Nanobody variants against a family I36 peptidase inhibitor

The target, a family I36 peptidase inhibitor from Streptosporangiaceae (possibly one domain of it): MHPRKAITALTLACAMVATPAASASAAASASASAKPNLRACYDGKCKFTFTRGVNFRISSRYYGFSRVYVSKEYMGGMFNQDMVVVRAPGMTSSLGEGARGEFRYGKKRTLNFRVLSITDRGATIRFEG

The starting nanobody: QVQLVESGGGMVQPGGSLRLSCAASGFTFSESMMSWVRRAPGKGPEWVSTIDDNGLAMSYAESVEGRFTISRDNAKNTLYLQMNSLKPEDTALYYCAKEVFPEDNSKYMYWGQGTQVTVSS

The site centres on the target's strands from M91 to R104 and a loop carrying M78 and F79. Binder L56, M58 and Y60, in and just after CDR2, pair backbone to backbone with target R104, E102 and R100. Binder framework residues V37, P45, W47 and W111 gather around the loop, and binder E65 forms salt bridges with target R100 and R114.

Numbering is sequential along each chain, not by an antibody scheme, and all edits are to the binder. Structures and outcomes alike are computational predictions, with nothing measured at the bench.

Step 1. T50E, in CDR2, underperforms the starting design in silico. Threonine has no stable target contact here, while glutamate lies against target S94 and hydrogen-bonds to its backbone. The pose shifts, suggesting that the longer side chain fits only by displacing the binder.

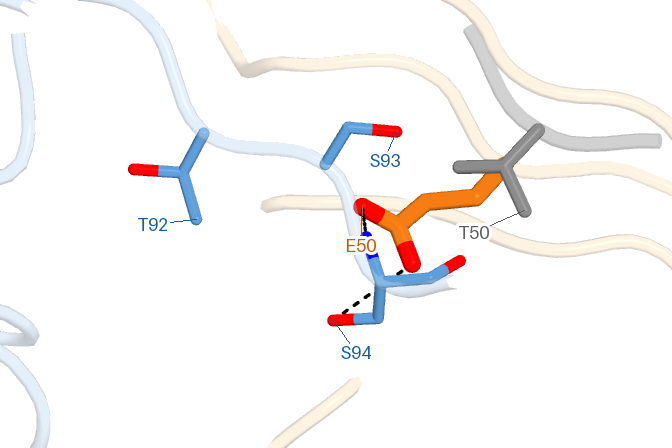
T50E beside target T92, S93 and S94, with the old side chain gray, the new one orange and target residues blue. Dashes in these pictures mark polar contacts in a single prediction; the discussion ignores those that don't recur across predictions.

Step 2. K107M, in CDR3, outperforms the start and becomes the running best. Lysine only grazes target G77. Methionine rests against target E73 and M75, and its backbone hydrogen-bonds to those of target Y74 and G76. Binder M33 also gains contact with target S93, and binder W47 with target M83 and L95. Removing the charge may let CDR3 settle along this strand.

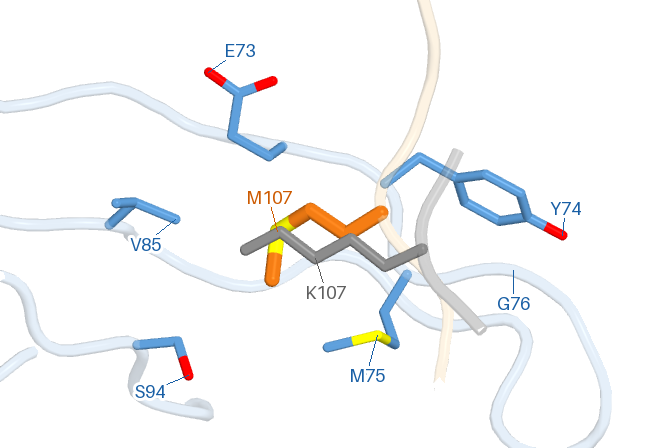
K107M with target E73 to G76, V85 and S94.

Step 3. M58K, in CDR2, outperforms the running best and is carried forward. The backbone bond to target E102 survives, but methionine's packing against target E102 and R104 disappears, as does that of binder L56 against target R104. A positive charge may suit the nearby glutamate, though no salt bridge appears and the contacts leave the gain unexplained.

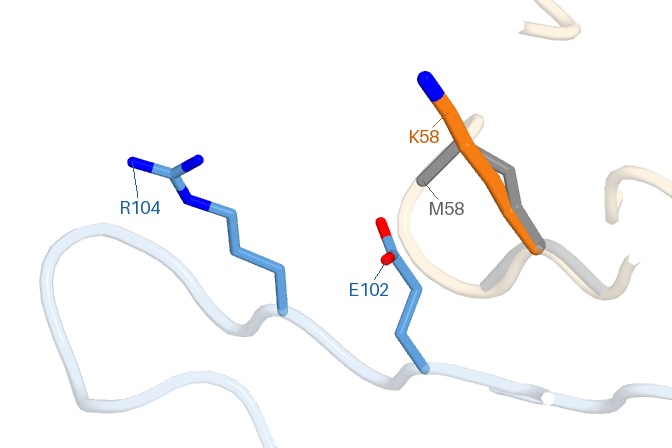
M58K with target E102 and R104.

Step 4. D53L, in CDR2, performs on a par with the running best and is not kept. Neither side chain holds a target contact. The hydrogen bond from binder N54 to the backbone of target G90 is lost, so it may be dispensable.

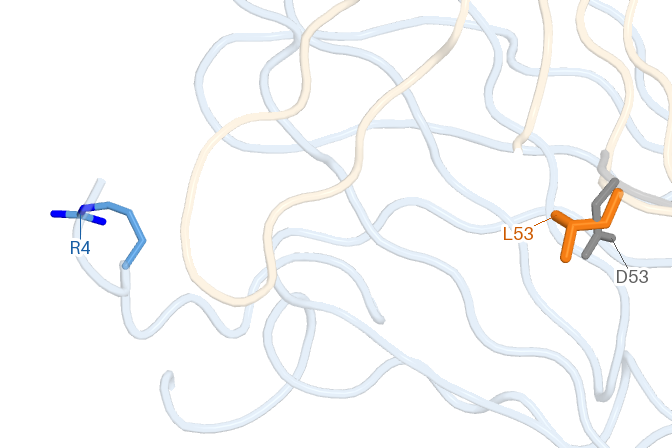
D53L with target R4.

Step 5. T50I underperforms by a wide margin. Threonine now brushes target S94, whereas isoleucine presses against it and the pose moves. Three contacts go: binder M33 with target S93, binder W47 with target L95, and the hydrogen bond from binder E99 to target S94. Together with T50E, this suggests little room for a larger residue, whether charged or nonpolar.

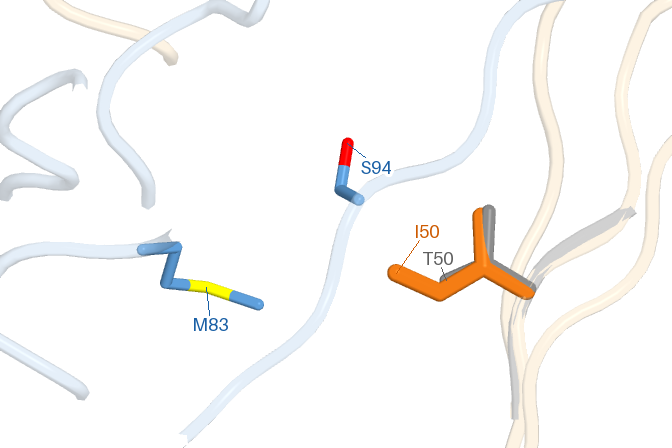
T50I with target M83 and S94, the old binder laid onto the new pose.

Step 6. S106T, in CDR3, makes no appreciable difference, and serine stays. Both residues lie against target Y74, and the added methyl group finds no new partner.

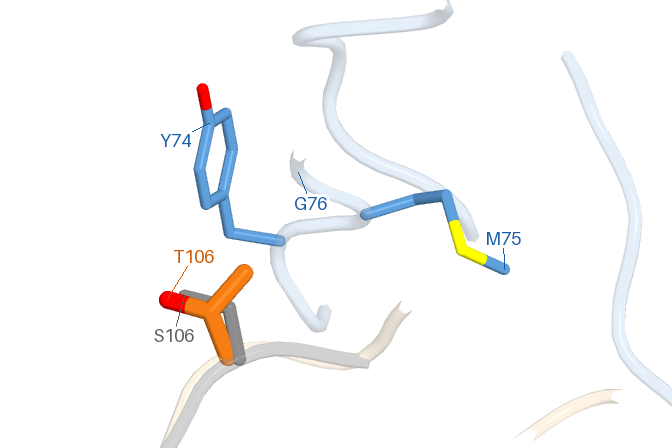
S106T with target Y74, M75 and G76.

Step 7. With D52Y, in CDR2, the design underperforms severely. Aspartate hydrogen-bonds to the backbone of target T92, while the tyrosine variant cannot be placed reliably on the target. A bulky ring probably cannot stand in for that short polar link.

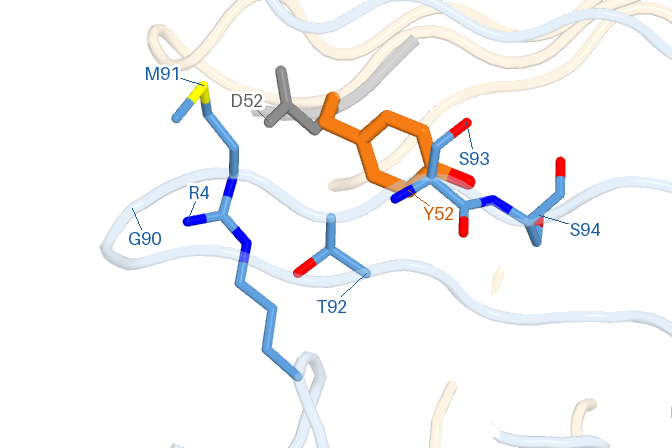
D52Y laid onto the earlier pose, with target R4 and G90 to S94.

Step 8. L56F, in CDR2, matches the running best and is set aside. Phenylalanine keeps the contact with target M91 and the backbone bond to target R104, and also reaches target Y105. The extra aromatic contact brings no evident gain in predicted binding.

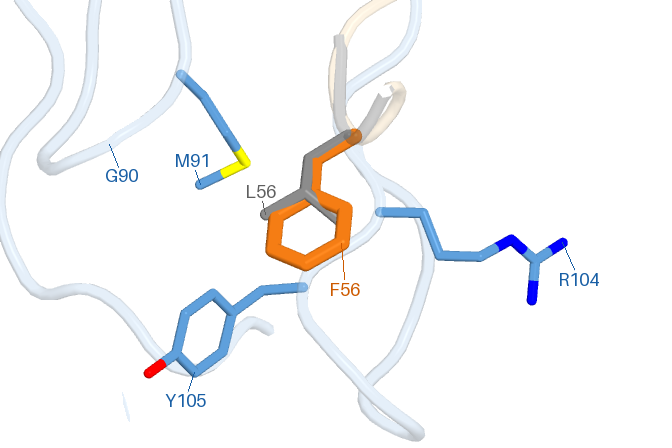
L56F with target G90, M91, R104 and Y105.

Step 9. D52I heavily underperforms in silico. Isoleucine sits against target M91 and T92, and binder L56 regains its packing with target R104, but the hydrogen bond to the backbone of target T92 is gone. Both replacements at position 52 point to a need for aspartate's polar contact, which nonpolar packing seems unable to replace.

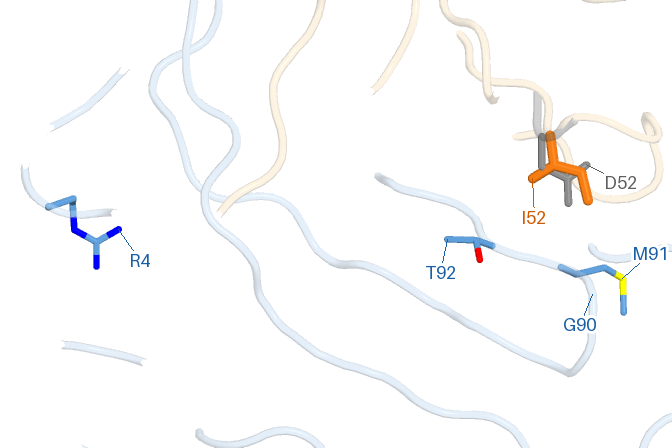
D52I with target R4, G90, M91 and T92.

Step 10. D53Y comes out level with the running best and is not adopted. Tyrosine skims target G90, where aspartate has no lasting contact, and binder E99 picks up target M75. As with leucine, position 53 seems too peripheral to matter much.

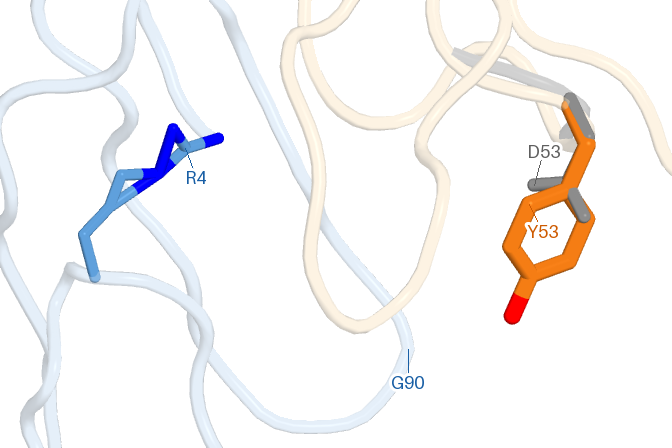
D53Y with target R4 and G90.

Step 11. E31Y, in CDR1, leaves performance about the same, so glutamate stays. Its faint contact with target P3 vanishes, and tyrosine finds no steady partner. Binder E99 gains target M75, while binder V37 and M109 lose target F79 and binder P45 loses target M78, with little net effect.

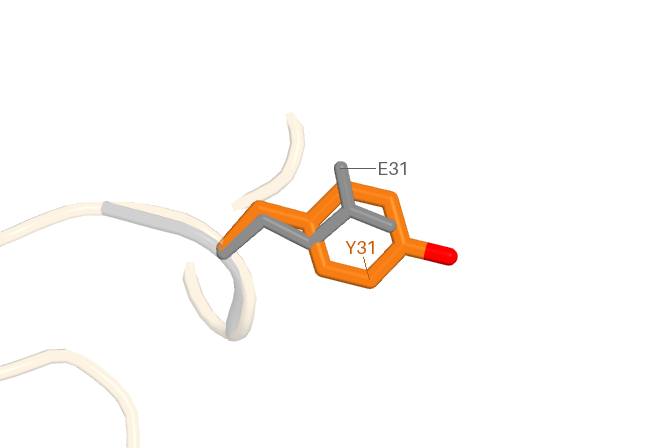
E31Y with the old binder laid onto the new pose and no target residue near enough to draw.

Step 12. A57L, in CDR2, underperforms drastically. Alanine nestles among target M91, T92 and F103, and with leucine no dependable pose emerges. The space that holds a methyl group is probably too shallow for more.

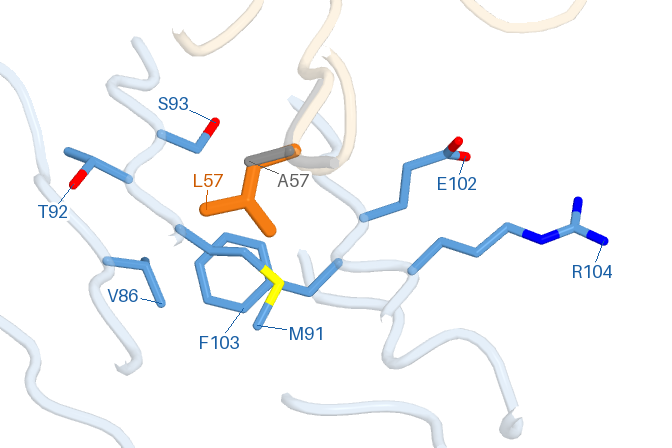
A57L laid onto the earlier pose, with target residues including M91, T92 and F103.

Step 13. M107A roughly ties with the running best, which keeps methionine. Alanine loses target E73 but retains target M75 and the backbone bonds to target Y74 and G76. Binder T50 gains a hydrogen bond to target S94, and binder E99 and F101 reach target M75. The benefit in step 2 therefore seems to come from shedding lysine and pairing the backbones, more than from methionine's length.

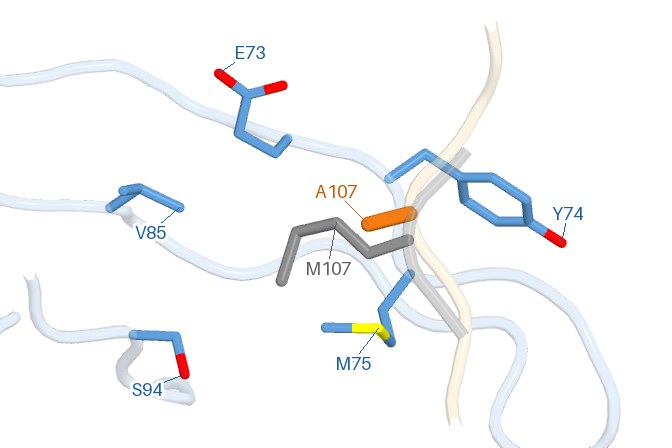
M107A with target E73, Y74, M75, V85 and S94.

Step 14. S59M, in CDR2, underperforms by a large margin. Serine hydrogen-bonds to target S93 and the backbone of target S94, and touches target L95. The methionine variant yields no trustworthy pose, plausibly because a long side chain without a hydroxyl both crowds the strand and forfeits those bonds.

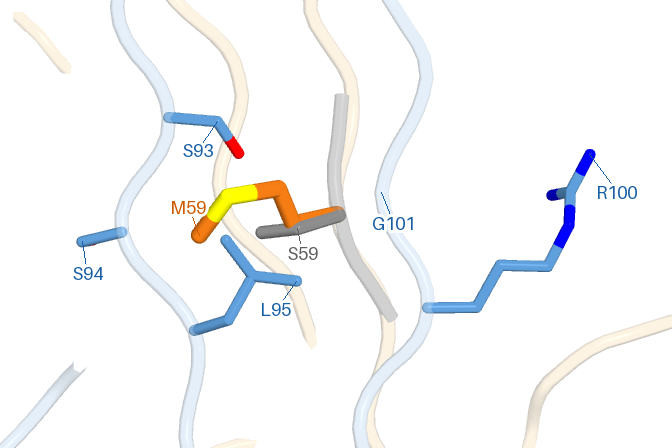
S59M laid onto the earlier pose, with target S93 to L95, R100 and G101.

Step 15. S59T also underperforms, though less severely. Threonine contacts target S93, L95 and G101, and binder W47 gains target S94, but both of serine's hydrogen bonds are missing. Even one added methyl group appears to keep the hydroxyl from lining up in this tight spot.

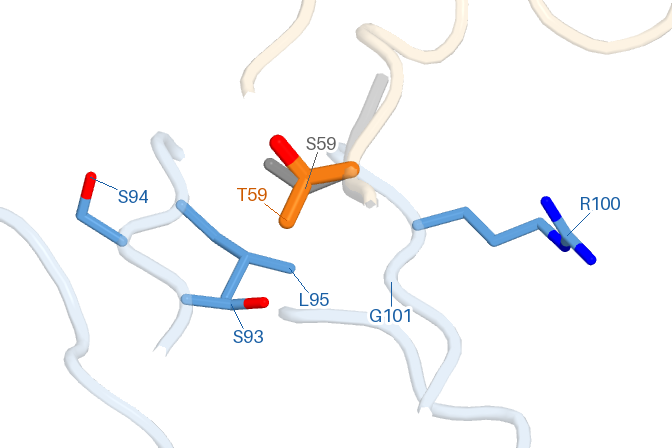
S59T with target S93 to L95, R100 and G101.

Step 16. S106K performs much like the running best and is left out. Lysine rests on target Y74, as serine and threonine do, so this contact seems tolerant of both length and positive charge.

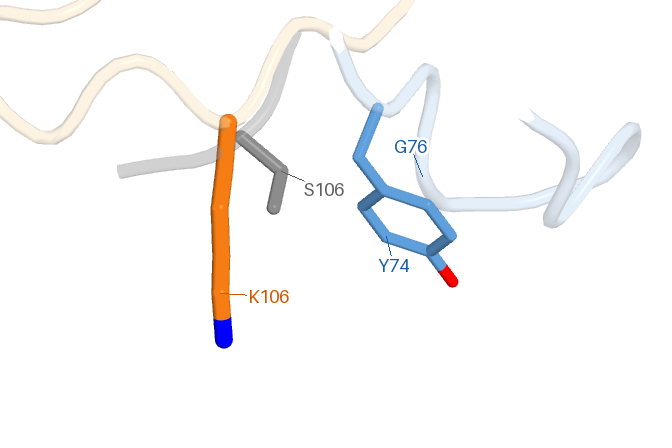
S106K with target Y74 and G76.

Step 17. A57V greatly underperforms in silico. Alanine's fit against target M91, T92 and F103 again gives way to an uncertain placement. Valine is smaller than leucine, which strengthens the inference that position 57 has almost no spare room.

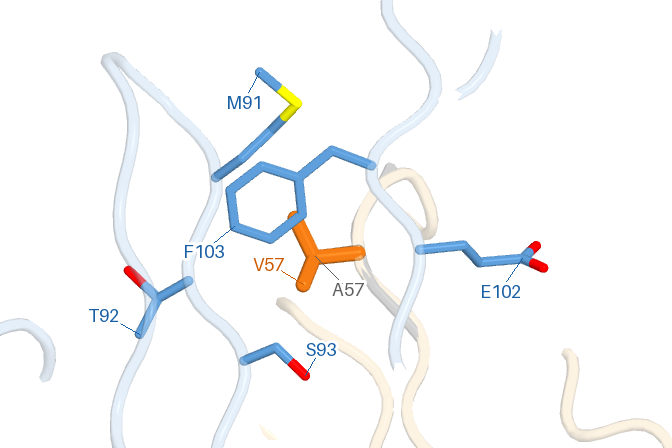
A57V laid onto the earlier pose, with target M91 to S93, E102 and F103.

Step 18. P102L, in CDR3, outperforms the running best and replaces it. Proline has a glancing contact with target K5, and leucine has no consistent partner. The new contacts lie nearby: binder E99 meets target M75, and binder F101 meets target R87 and T92. The effect is probably indirect, with the loop free to settle once proline's constraint is lifted.

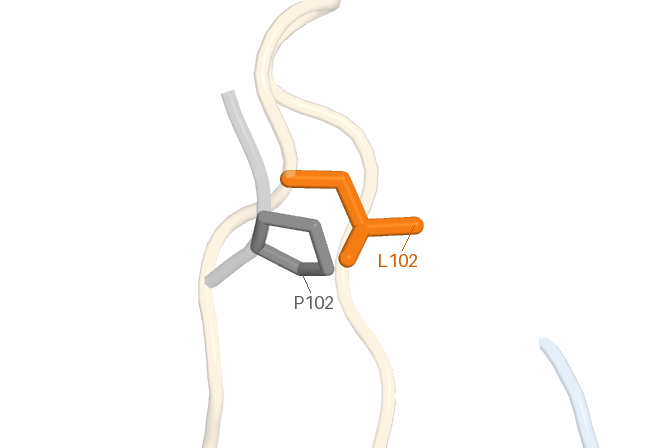
P102L, with no target residue near enough to draw.

The best design overall is M58K + P102L + K107M, which far outperforms the start in silico and has a confidently predicted interface.

Its sequence: QVQLVESGGGMVQPGGSLRLSCAASGFTFSESMMSWVRRAPGKGPEWVSTIDDNGLAKSYAESVEGRFTISRDNAKNTLYLQMNSLKPEDTALYYCAKEVFLEDNSMYMYWGQGTQVTVSS

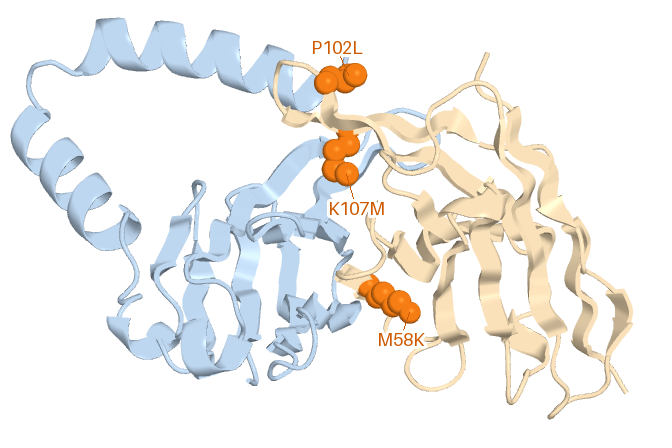
The whole final complex, with the target pale blue, the binder pale orange and the side chains from M58K + P102L + K107M as orange spheres.

Against this target, the predictions favor a closely fitted CDR2 with small side chains. They prefer binder D52 for its bond to the backbone of target T92, binder S59 for its bonds to target S93 and S94, binder T50 beside target S94, and binder A57 against target F103. Bulkier replacements at these four positions are best avoided, even when they add contacts. Binder positions 56, 58 and 60 supply backbone pairing, with leucine or phenylalanine acceptable at 56 and lysine preferred to methionine at 58.

In CDR3, the predictions favor leucine over proline at 102, and methionine or alanine over lysine at 107, where the backbone pairs with target Y74 and G76. Binder positions 31, 53 and 106 tolerate the replacements tried but gain nothing from them. The hydrophobic framework patch around target M78 and F79 and the salt bridges of binder E65 remain in the final model, although no edit tests them directly.